Substitutions in an antibody Fv against a lactococcin 972 family bacteriocin

The target is a lactococcin 972 family bacteriocin from Olsenella profusa: MTPVSAFAATPSTDQTTVQEHGTVVDLVVPGRHVQYPSEGGTWEYGFWNAMFRSYYTVGRCHGSTAIANGRTMRSIDTAAGRRSIAEIHGLNGPMTSAQYYYRVC

The starting Fv, numbered sequentially along each chain, is: VH: QVQLVQSGAEVKKPGSSVKVSCKASGYTFTEVIDNWVRQAPGQGLEWMGWIVDFVNLIDYNPKFKGRVTITADKSTSTAYMELSSLRSEDTAVYYCARDIQPDDLVYWGQGTTVTVSS VL: DIVMTQSPDSLAVSLGERATINCRSSQSVLLDGSNNALEWYQQKPGQPPKLLIYKGSNRASGVPDRFSGSGSGTDFTLTISSLQAEDVAVYYCFHGYHAPYTFGGGTKVEIK

This is the structural model for those sequences.
């Protein structure tokens, strides 16, 4: 059985919101996933060590967002080179889904 | 107490290369950003590039266009900057500056004087 | 490229008086709220630079209260409220908003 591939990010419909890019991940298979966005840098996301995490590191203003268990954690806008941090503490069960996003400013 | 110790002064001929090292003492690496900055005699500070060691993100000032290579060795807590095709205008003090995440702490090495002369 | 312009180039201030150094960026370095990708460095003669202020207004650990940073977006100020003899140095602003990262040209502060 091949793993489920990442989906394209949901387009923003709010004119005041920075464009978010991301994926929905089946949470039966926890773990850290890494992607290298076209905007540059390194995007790390997934569930490990009891947290749903979205981390982004890139050479420009940036941020990241995690959505899980009815909560949204949006990182602050982060200076170049520093890891943006969005974390939700919780349990990862077979009925749990999460969404992970990154952004540039 | 974290200290960054750089390699010693160098005298180089035009066209050659120099490799400057920067080693942390008194602290084990966690997640760091190593910047390289130079200062020509009587001049201001000039950012050369960086390496973000926890995600292998490397970026350079395009002013140096292909002449600078920045690397790090996590096992020895050491960062390196190599500048090739040296010119007399590369005569400067070269500093490493290490950002320690997440605490916004920045430490500077003592500087390495590189003199380029024929 | 973001150009950082400092003024004045040099400044002579009597002991105990206020020193004010300005830095302007060619485009905004605002991250969010009061956080800006803007740092101030002090370089004393014969020494490497030392971080004074980060994120535009936050004093680094061990930096005396007389140093303060203010401003946002494109206009920033470093203030030394009561100049001491040990404050004789060159002061640089620096942005980390996007590559290439650049310093201002520096402001030399001297005792009048």
């Amino acid at each position: 059985m091949t793993p489920v591939s990442a989906f394209a990010a949901t387009p923003s419909t709010d004119q005041t919101t920075v464009q978010e890019h991301g994926t929905v991940v089946d949470l039966v298979v926890p773990g850290r996933h890494v992607q290298y966005p076209s905007e540059g840098g390194t995007w790390e996301y997934g569930f490990w060590n009891a947290m749903f995490r979205s981390y982004y590191t890139v050479g420009r203003c940036h941020g990241s967002t995690a959505i899980a268990n009815g909560r949204t954690m949006r990182s602050i806008d982060t200076a170049a080179g520093r890891r943006s941090i969005a974390e939700i503490h919780g349990l990862n069960g077979p009925m749990t889904s999460a969404q992970y996003y990154y952004r540039v400013c | 107490q974290v200290q960054l110790v750089q390699s010693g002064a160098e005298v180089k001929k035009p066209g050659s290369s120099v490799k400057v090292s920067c080693k942390a003492s008194g602290y084990t690496f966690t997640e760091v950003i190593d910047n390289w900055v130079r200062q020509a005699p009587g001049q201001g500070l000039e950012w050369m590039g960086w390496i973000v060691d926890f995600v292998n993100l490397i970026d350079y000032n395009p002013k140096f266009k292909g002449r600078v290579t920045i690397t790090a060795d996590k096992s020895t807590s050491t960062a390196y900057m190599e500048l090739s095709s040296l010119r007399s205008e590369d005569t400067a003090v070269y500093y490493c500056a290490r950002d320690i995440q997440p605490d916004d702490l920045v430490y500077w090495g003592q500087g390495t004087t590189v003199t380029v002369s024929s | 490229d973001i150009v950082m312009t400092q003024s004045p180039d040099s400044l002579a201030v009597s002991l105990g008086e206020r020193a004010t150094i300005n830095c302007r960026s060619s485009q905004s370095v605002l991250l969010d709220g009061s956080n800006n990708a803007l740092e101030w460095y002090q370089q004393k003669p014969g020494q490497p630079p030392k971080l004074l202020i980060y994120k535009g207004s936050n004093r680094a650990s061990g930096v005396p209260d007389r140093f303060s940073g203010s401003g946002s977006g494109t206009d920033f100020t470093l203030t030394i409220s009561s100049l001491q003899a040990e404050d004789v140095a060159v002061y640089y602003c620096f942005h980390g908003y996007h590559a290439p990262y650049t310093f201002g040209g520096g402001t030399k502060v001297e005792i009048k």

All structures and outcomes here are computed predictions, and none has been confirmed by experiment.

The first mutant changes VH proline 102 to glycine in CDR-H3, and its predicted binding is on par with that of the starting design. The proline makes no steady contact, and the glycine only grazes target Arg82. VH Ile100 and Asp103 gain backbone hydrogen bonds to that arginine while VH Asp104 loses its salt bridge to it, so a more flexible loop may simply be trading interactions. The start remains the working design.

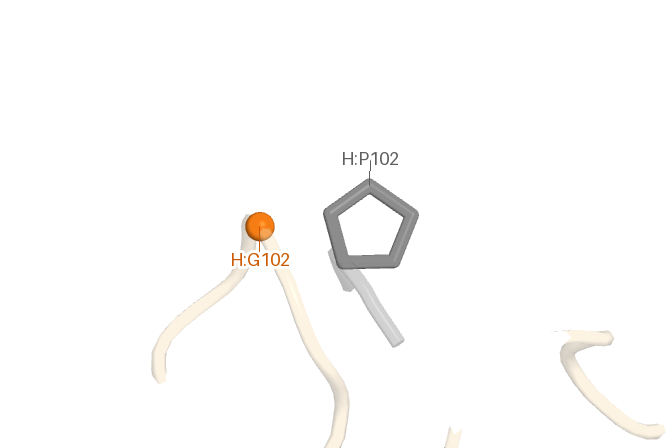
VH proline 102 to glycine, with no target residue near enough to draw; close-ups show the old side chain in gray, the new in orange and target residues in blue. Each close-up shows one of several predicted models, with close polar atoms joined by dashes; some don't hold up in repeat predictions, and the text doesn't count them.

Changing VL tyrosine 101 to leucine in CDR-L3 has a large positive effect on predicted binding. The tyrosine hydrogen-bonds to the backbone of target Gly59 and rests against target Ala80, whereas the leucine has no lasting contact. VH Trp50 also loses its contact with target Gly59. These losses do not explain the gain, though removing the ring might let neighboring residues settle better. This mutant becomes the working design.

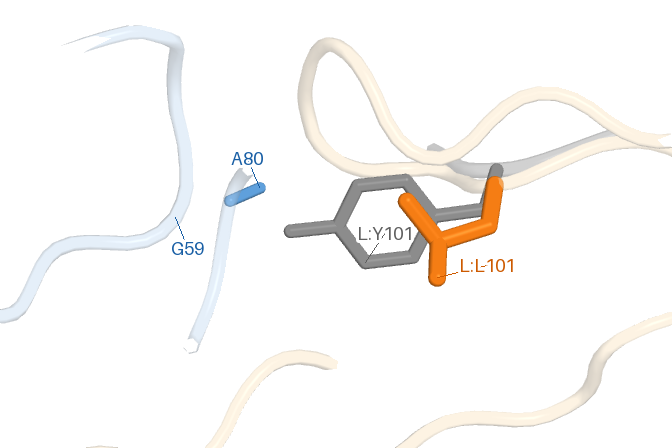
VL tyrosine 101 to leucine, with target Gly59 and Ala80.

The mutant taking VL leucine 31 to tyrosine in CDR-L1 is expected to lose affinity. Leucine lies against target Cys61, Asp77, Thr78 and Ala79, and tyrosine keeps all but the cysteine. New packing of VH Ile33 against target Arg82 and VL Asp32 against target Asp77 does not compensate. The ring is probably too bulky to sit well on these loops, and leucine stays.

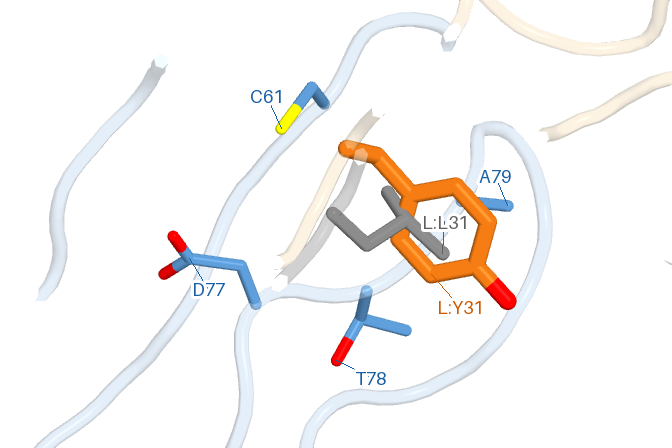
VL leucine 31 to tyrosine, with target Cys61, Asp77, Thr78 and Ala79.

Together, VH valine 52 to leucine and VH aspartate 59 to tyrosine in CDR-H2, plus VL aspartate 32 to serine in CDR-L1, leave the modelled hold on the target looser. Both VH positions previously only skim the surface. Now Leu52 meets target Gly81, and Tyr59 lies against target Gly59 and hydrogen-bonds to its backbone. VH Val55 adds a backbone hydrogen bond to target Thr42. However, VH Phe54 comes off target Thr57, and VL Ser32 gives up the aspartate's packing against target Ile76. No single substitution can be blamed, and none is kept.

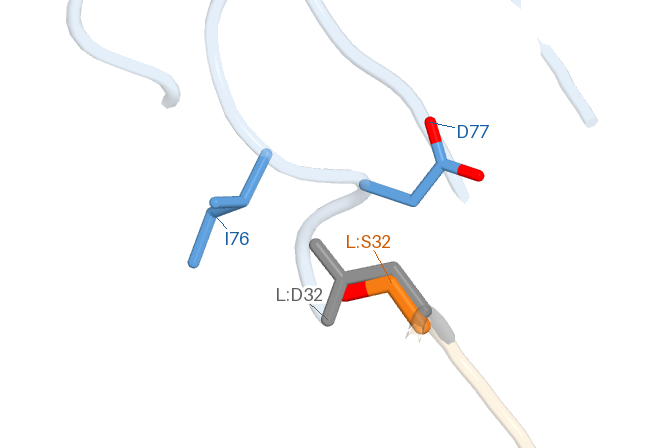
VL aspartate 32 to serine, with target Ile76 and Asp77.

The mutant with VL histidine 98 to serine in CDR-L3 is predicted to bind about as well as the working design. Either residue sits against target Arg60, which suggests that this contact does not need a ring. The serine is not carried forward.

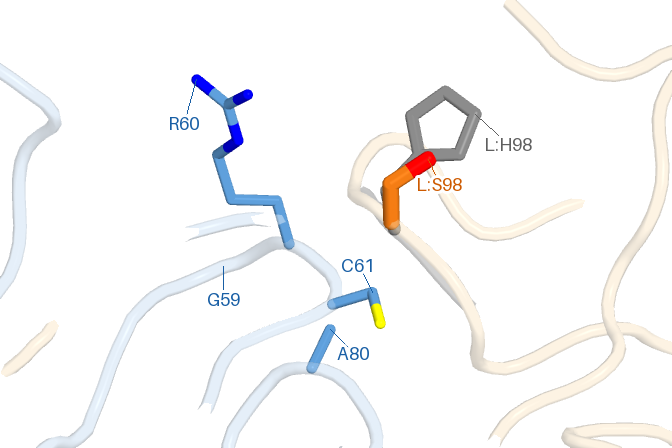
VL histidine 98 to serine, with target Gly59, Arg60, Cys61 and Ala80.

With VH glutamate 31 to aspartate in CDR-H1, the Fv plausibly binds the same, as modelled. The shorter acid preserves the salt bridge to target Arg83, so the exact reach seems unimportant. Elsewhere, VH Ile33 picks up target Arg82, and VL Asp32 leaves target Ile76 to hydrogen-bond with the backbone of target Asp77, bringing like charges close. The working design keeps its glutamate.

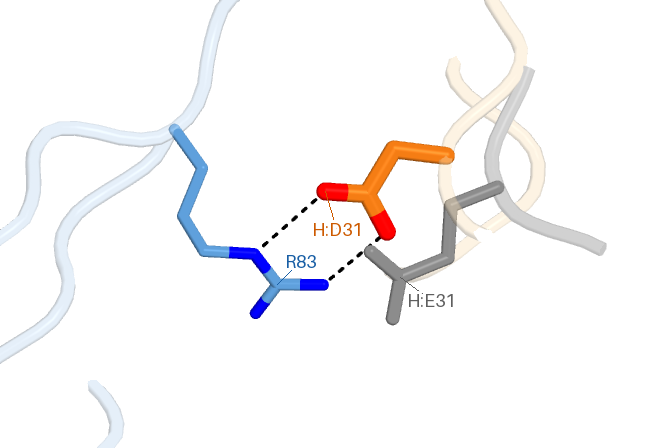
VH glutamate 31 to aspartate, with target Arg83.

After VL aspartate 32 to valine and VL alanine 99 to histidine, computed binding is worse than that of the working design. The valine still touches target Ile76. In CDR-L3, the histidine retains alanine's main-chain hydrogen bond to target Gly59 and adds packing there. The contacts do not account for the decline or show which substitution causes it, and both are dropped.

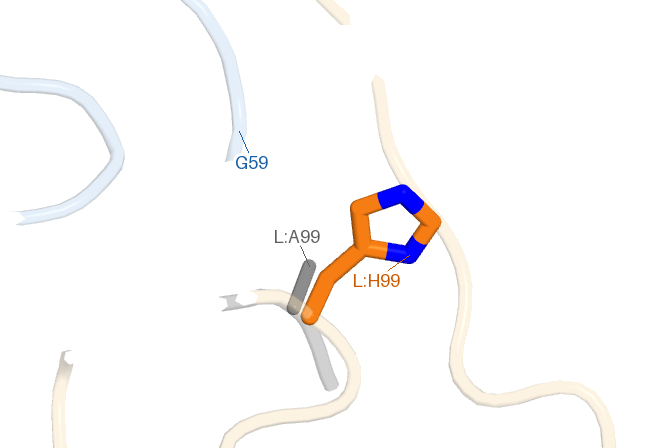
VL alanine 99 to histidine, with target Gly59.

The predicted effect of VL aspartate 32 to proline is negative. Packing at this position shifts from target Ile76 to Asp77, and VL Ser34 gains a hydrogen bond to the backbone of target Asp77. Proline restricts the main chain and may reshape CDR-L1 unfavorably. Since the serine and valine mutants also fall back, aspartate may suit this loop, although both of those carry other substitutions. The aspartate stays.

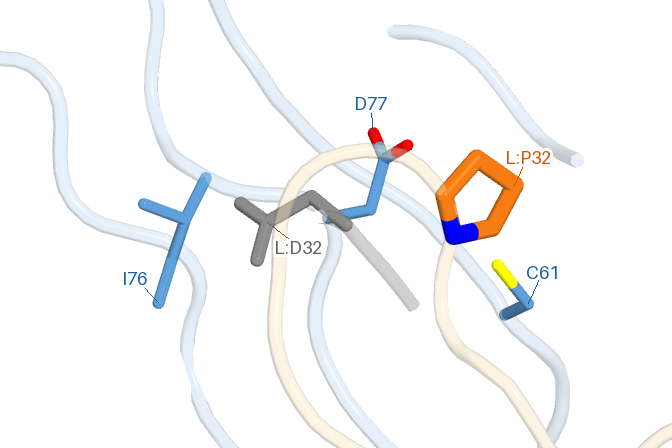
VL aspartate 32 to proline, with target Cys61, Ile76 and Asp77.

The mutant changing VH isoleucine 33 to valine in CDR-H1 is expected to keep the affinity of the working design. One carbon smaller, valine only brushes target Gly81, where isoleucine fits against it. VH Pro102 meanwhile gains a backbone hydrogen bond to target Arg82, perhaps offsetting the loss. Isoleucine is retained.

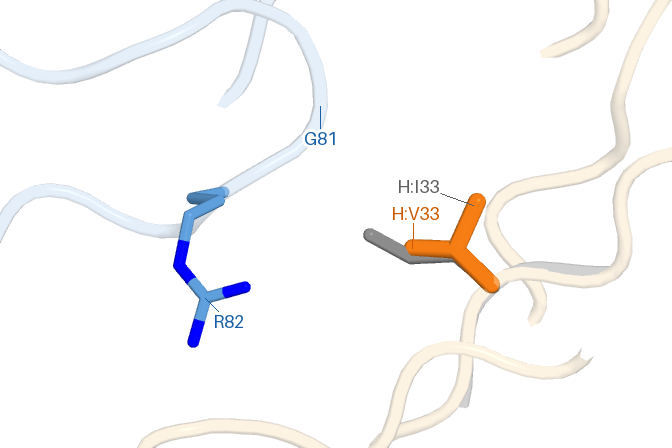
VH isoleucine 33 to valine, with target Gly81 and Arg82.

Combining VH tryptophan 50 to glutamate, VH valine 52 to asparagine and VL aspartate 32 to valine leaves the predicted hold far looser. In the working design, the CDR-H2 tryptophan covers target Ala80 and Gly81, VH Val52 lightly touches target Thr57 and Gly81, and VL Asp32 meets target Ile76. The mutant cannot be placed reliably on the target, so its contacts are unknown. Replacing a broad ring with a charge over such small residues could be costly, but that substitution is not isolated. All three are discarded.

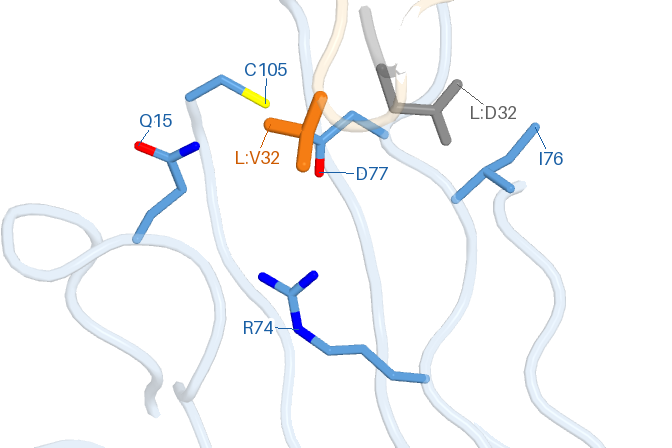
VL aspartate 32 to valine, laid onto the working design's pose, with target Gln15, Arg74, Ile76, Asp77 and Cys105.

The mutant pairing VH aspartate 104 to valine with VL leucine 31 to isoleucine is predicted to bind worse. The valine removes a CDR-H3 salt bridge to target Arg82, although VH Gln101 gains a hydrogen bond to that residue. The isoleucine keeps leucine's partners, but neighboring VL Asp32 leaves target Ile76 and approaches the like charge of target Asp77. Either the lost bridge or that repulsion could contribute, and neither substitution is kept.

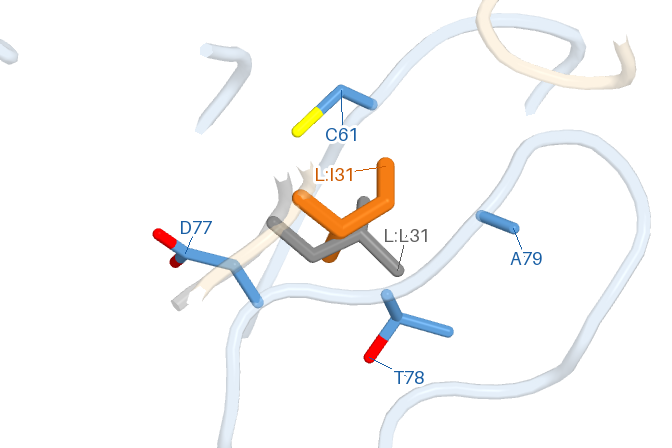
VL leucine 31 to isoleucine, with target Cys61, Asp77, Thr78 and Ala79.

With VL histidine 98 to glutamine in place, the Fv is expected to bind much the same. Glutamine leans on target Arg60 as histidine and serine do, adding nothing new, so this contact appears tolerant of side-chain size. The working design is unchanged.

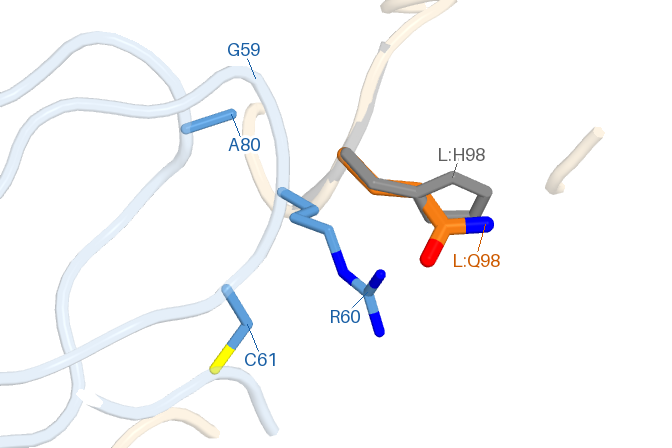
VL histidine 98 to glutamine, with target Gly59, Arg60, Cys61 and Ala80.

After VH asparagine 56 to aspartate and VL histidine 98 to asparagine, predicted binding is better than that of the working design. In CDR-H2, Asn56 hardly reaches target Tyr36 and Thr42, whereas the aspartate hydrogen-bonds to Tyr36, a natural pairing of carboxylate and hydroxyl. VL Asn98 stays against target Arg60 and adds a hydrogen bond to the backbone of target Cys61. Either new bond, or both, may be responsible, and both substitutions enter the working design.

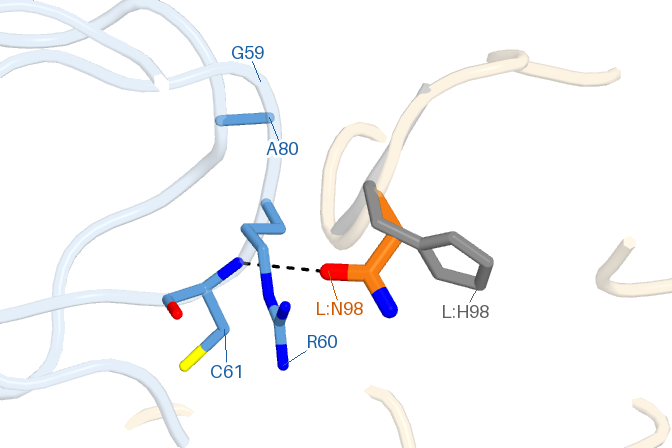
VL histidine 98 to asparagine, with target Gly59, Arg60, Cys61 and Ala80.

The computed effect of VH aspartate 99 to asparagine in CDR-H3 is neutral. The salt bridge to target Arg82 dwindles to a glancing contact, while VH Asp103 gains a backbone hydrogen bond to the same arginine. This charge therefore looks dispensable, but the mutant is not adopted.

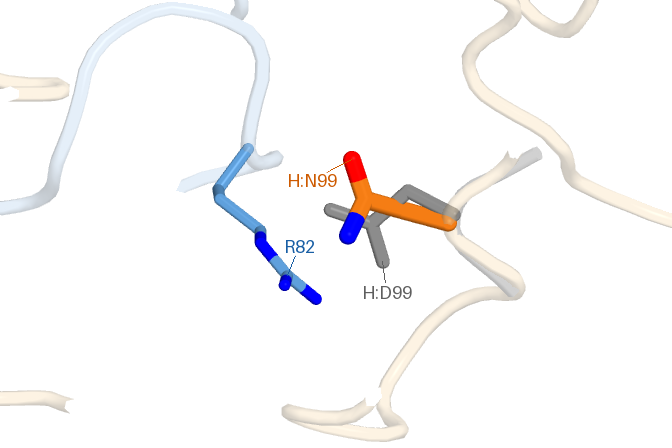
VH aspartate 99 to asparagine, with target Arg82.

The mutant combining VH aspartate 99 to asparagine, VH proline 102 to glycine and VH aspartate 103 to serine is predicted to gain affinity. VH Asn99 again gives up the salt bridge, and Gly102 just reaches target Arg82, where proline has no steady contact. VH Ser103 turns a faint touch into a backbone hydrogen bond to that arginine, and VH Ile100 forms one too. VH Gln101 shifts its packing from target Arg82 to Arg83 and hydrogen-bonds to the latter's backbone, while VH Ile33 loses target Gly81. A more flexible CDR-H3 may offer its backbone to the arginine more readily. The asparagine and glycine are each neutral alone, the glycine in an earlier background, and the serine is never tried alone, so the credit belongs to the combination. All three are kept.

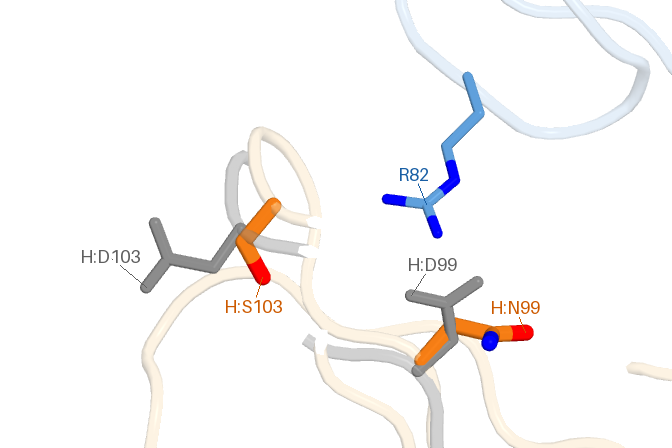
VH aspartate 99 to asparagine and VH aspartate 103 to serine, with target Arg82.

This mutant is the best overall and is predicted to bind far better than the start. It carries VH Asp56, Asn99, Gly102 and Ser103, with VL Asn98 and Leu101: VH: QVQLVQSGAEVKKPGSSVKVSCKASGYTFTEVIDNWVRQAPGQGLEWMGWIVDFVDLIDYNPKFKGRVTITADKSTSTAYMELSSLRSEDTAVYYCARNIQGSDLVYWGQGTTVTVSS VL: DIVMTQSPDSLAVSLGERATINCRSSQSVLLDGSNNALEWYQQKPGQPPKLLIYKGSNRASGVPDRFSGSGSGTDFTLTISSLQAEDVAVYYCFHGYNAPLTFGGGTKVEIK

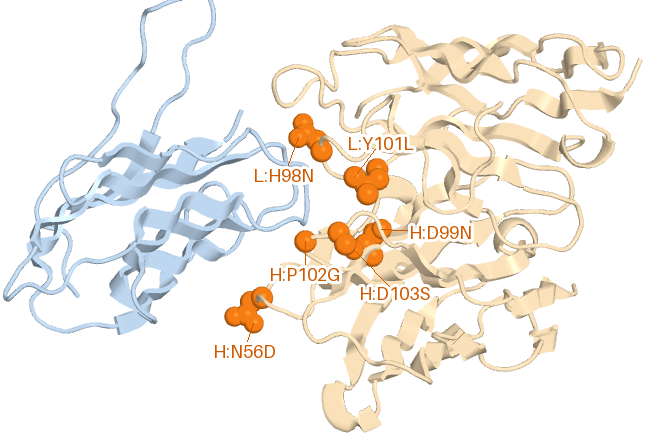
The final complex, with the target in pale blue, the Fv in pale orange and side chains that differ from the start as orange spheres.

The predictions favor a binder that follows the exposed backbone of the target's loops at Gly59 to Cys61 and Ile76 to Arg83. VL Gly96, Tyr97 and Ala99 make main-chain hydrogen bonds there, and VH Trp50 supplies a broad ring over target Ala80 and Gly81. Hydrophobic VH Phe54, Val55 and Leu57 gather around target Thr57 on a strand. Target Arg83 pairs with either acid at VH 31, while target Arg82 appears well served by the backbone of a flexible, less acidic CDR-H3. Leucine is favored over tyrosine at VL 31 and especially VL 101, and short hydrogen-bonding side chains, aspartate at VH 56 and asparagine at VL 98, are favored as a pair. The predictions argue against proline at VL 32. Less certainly, because the substitutions come in groups, they discourage other replacements of VL Asp32, valine at VH 104, and polar residues at VH 50 and 52.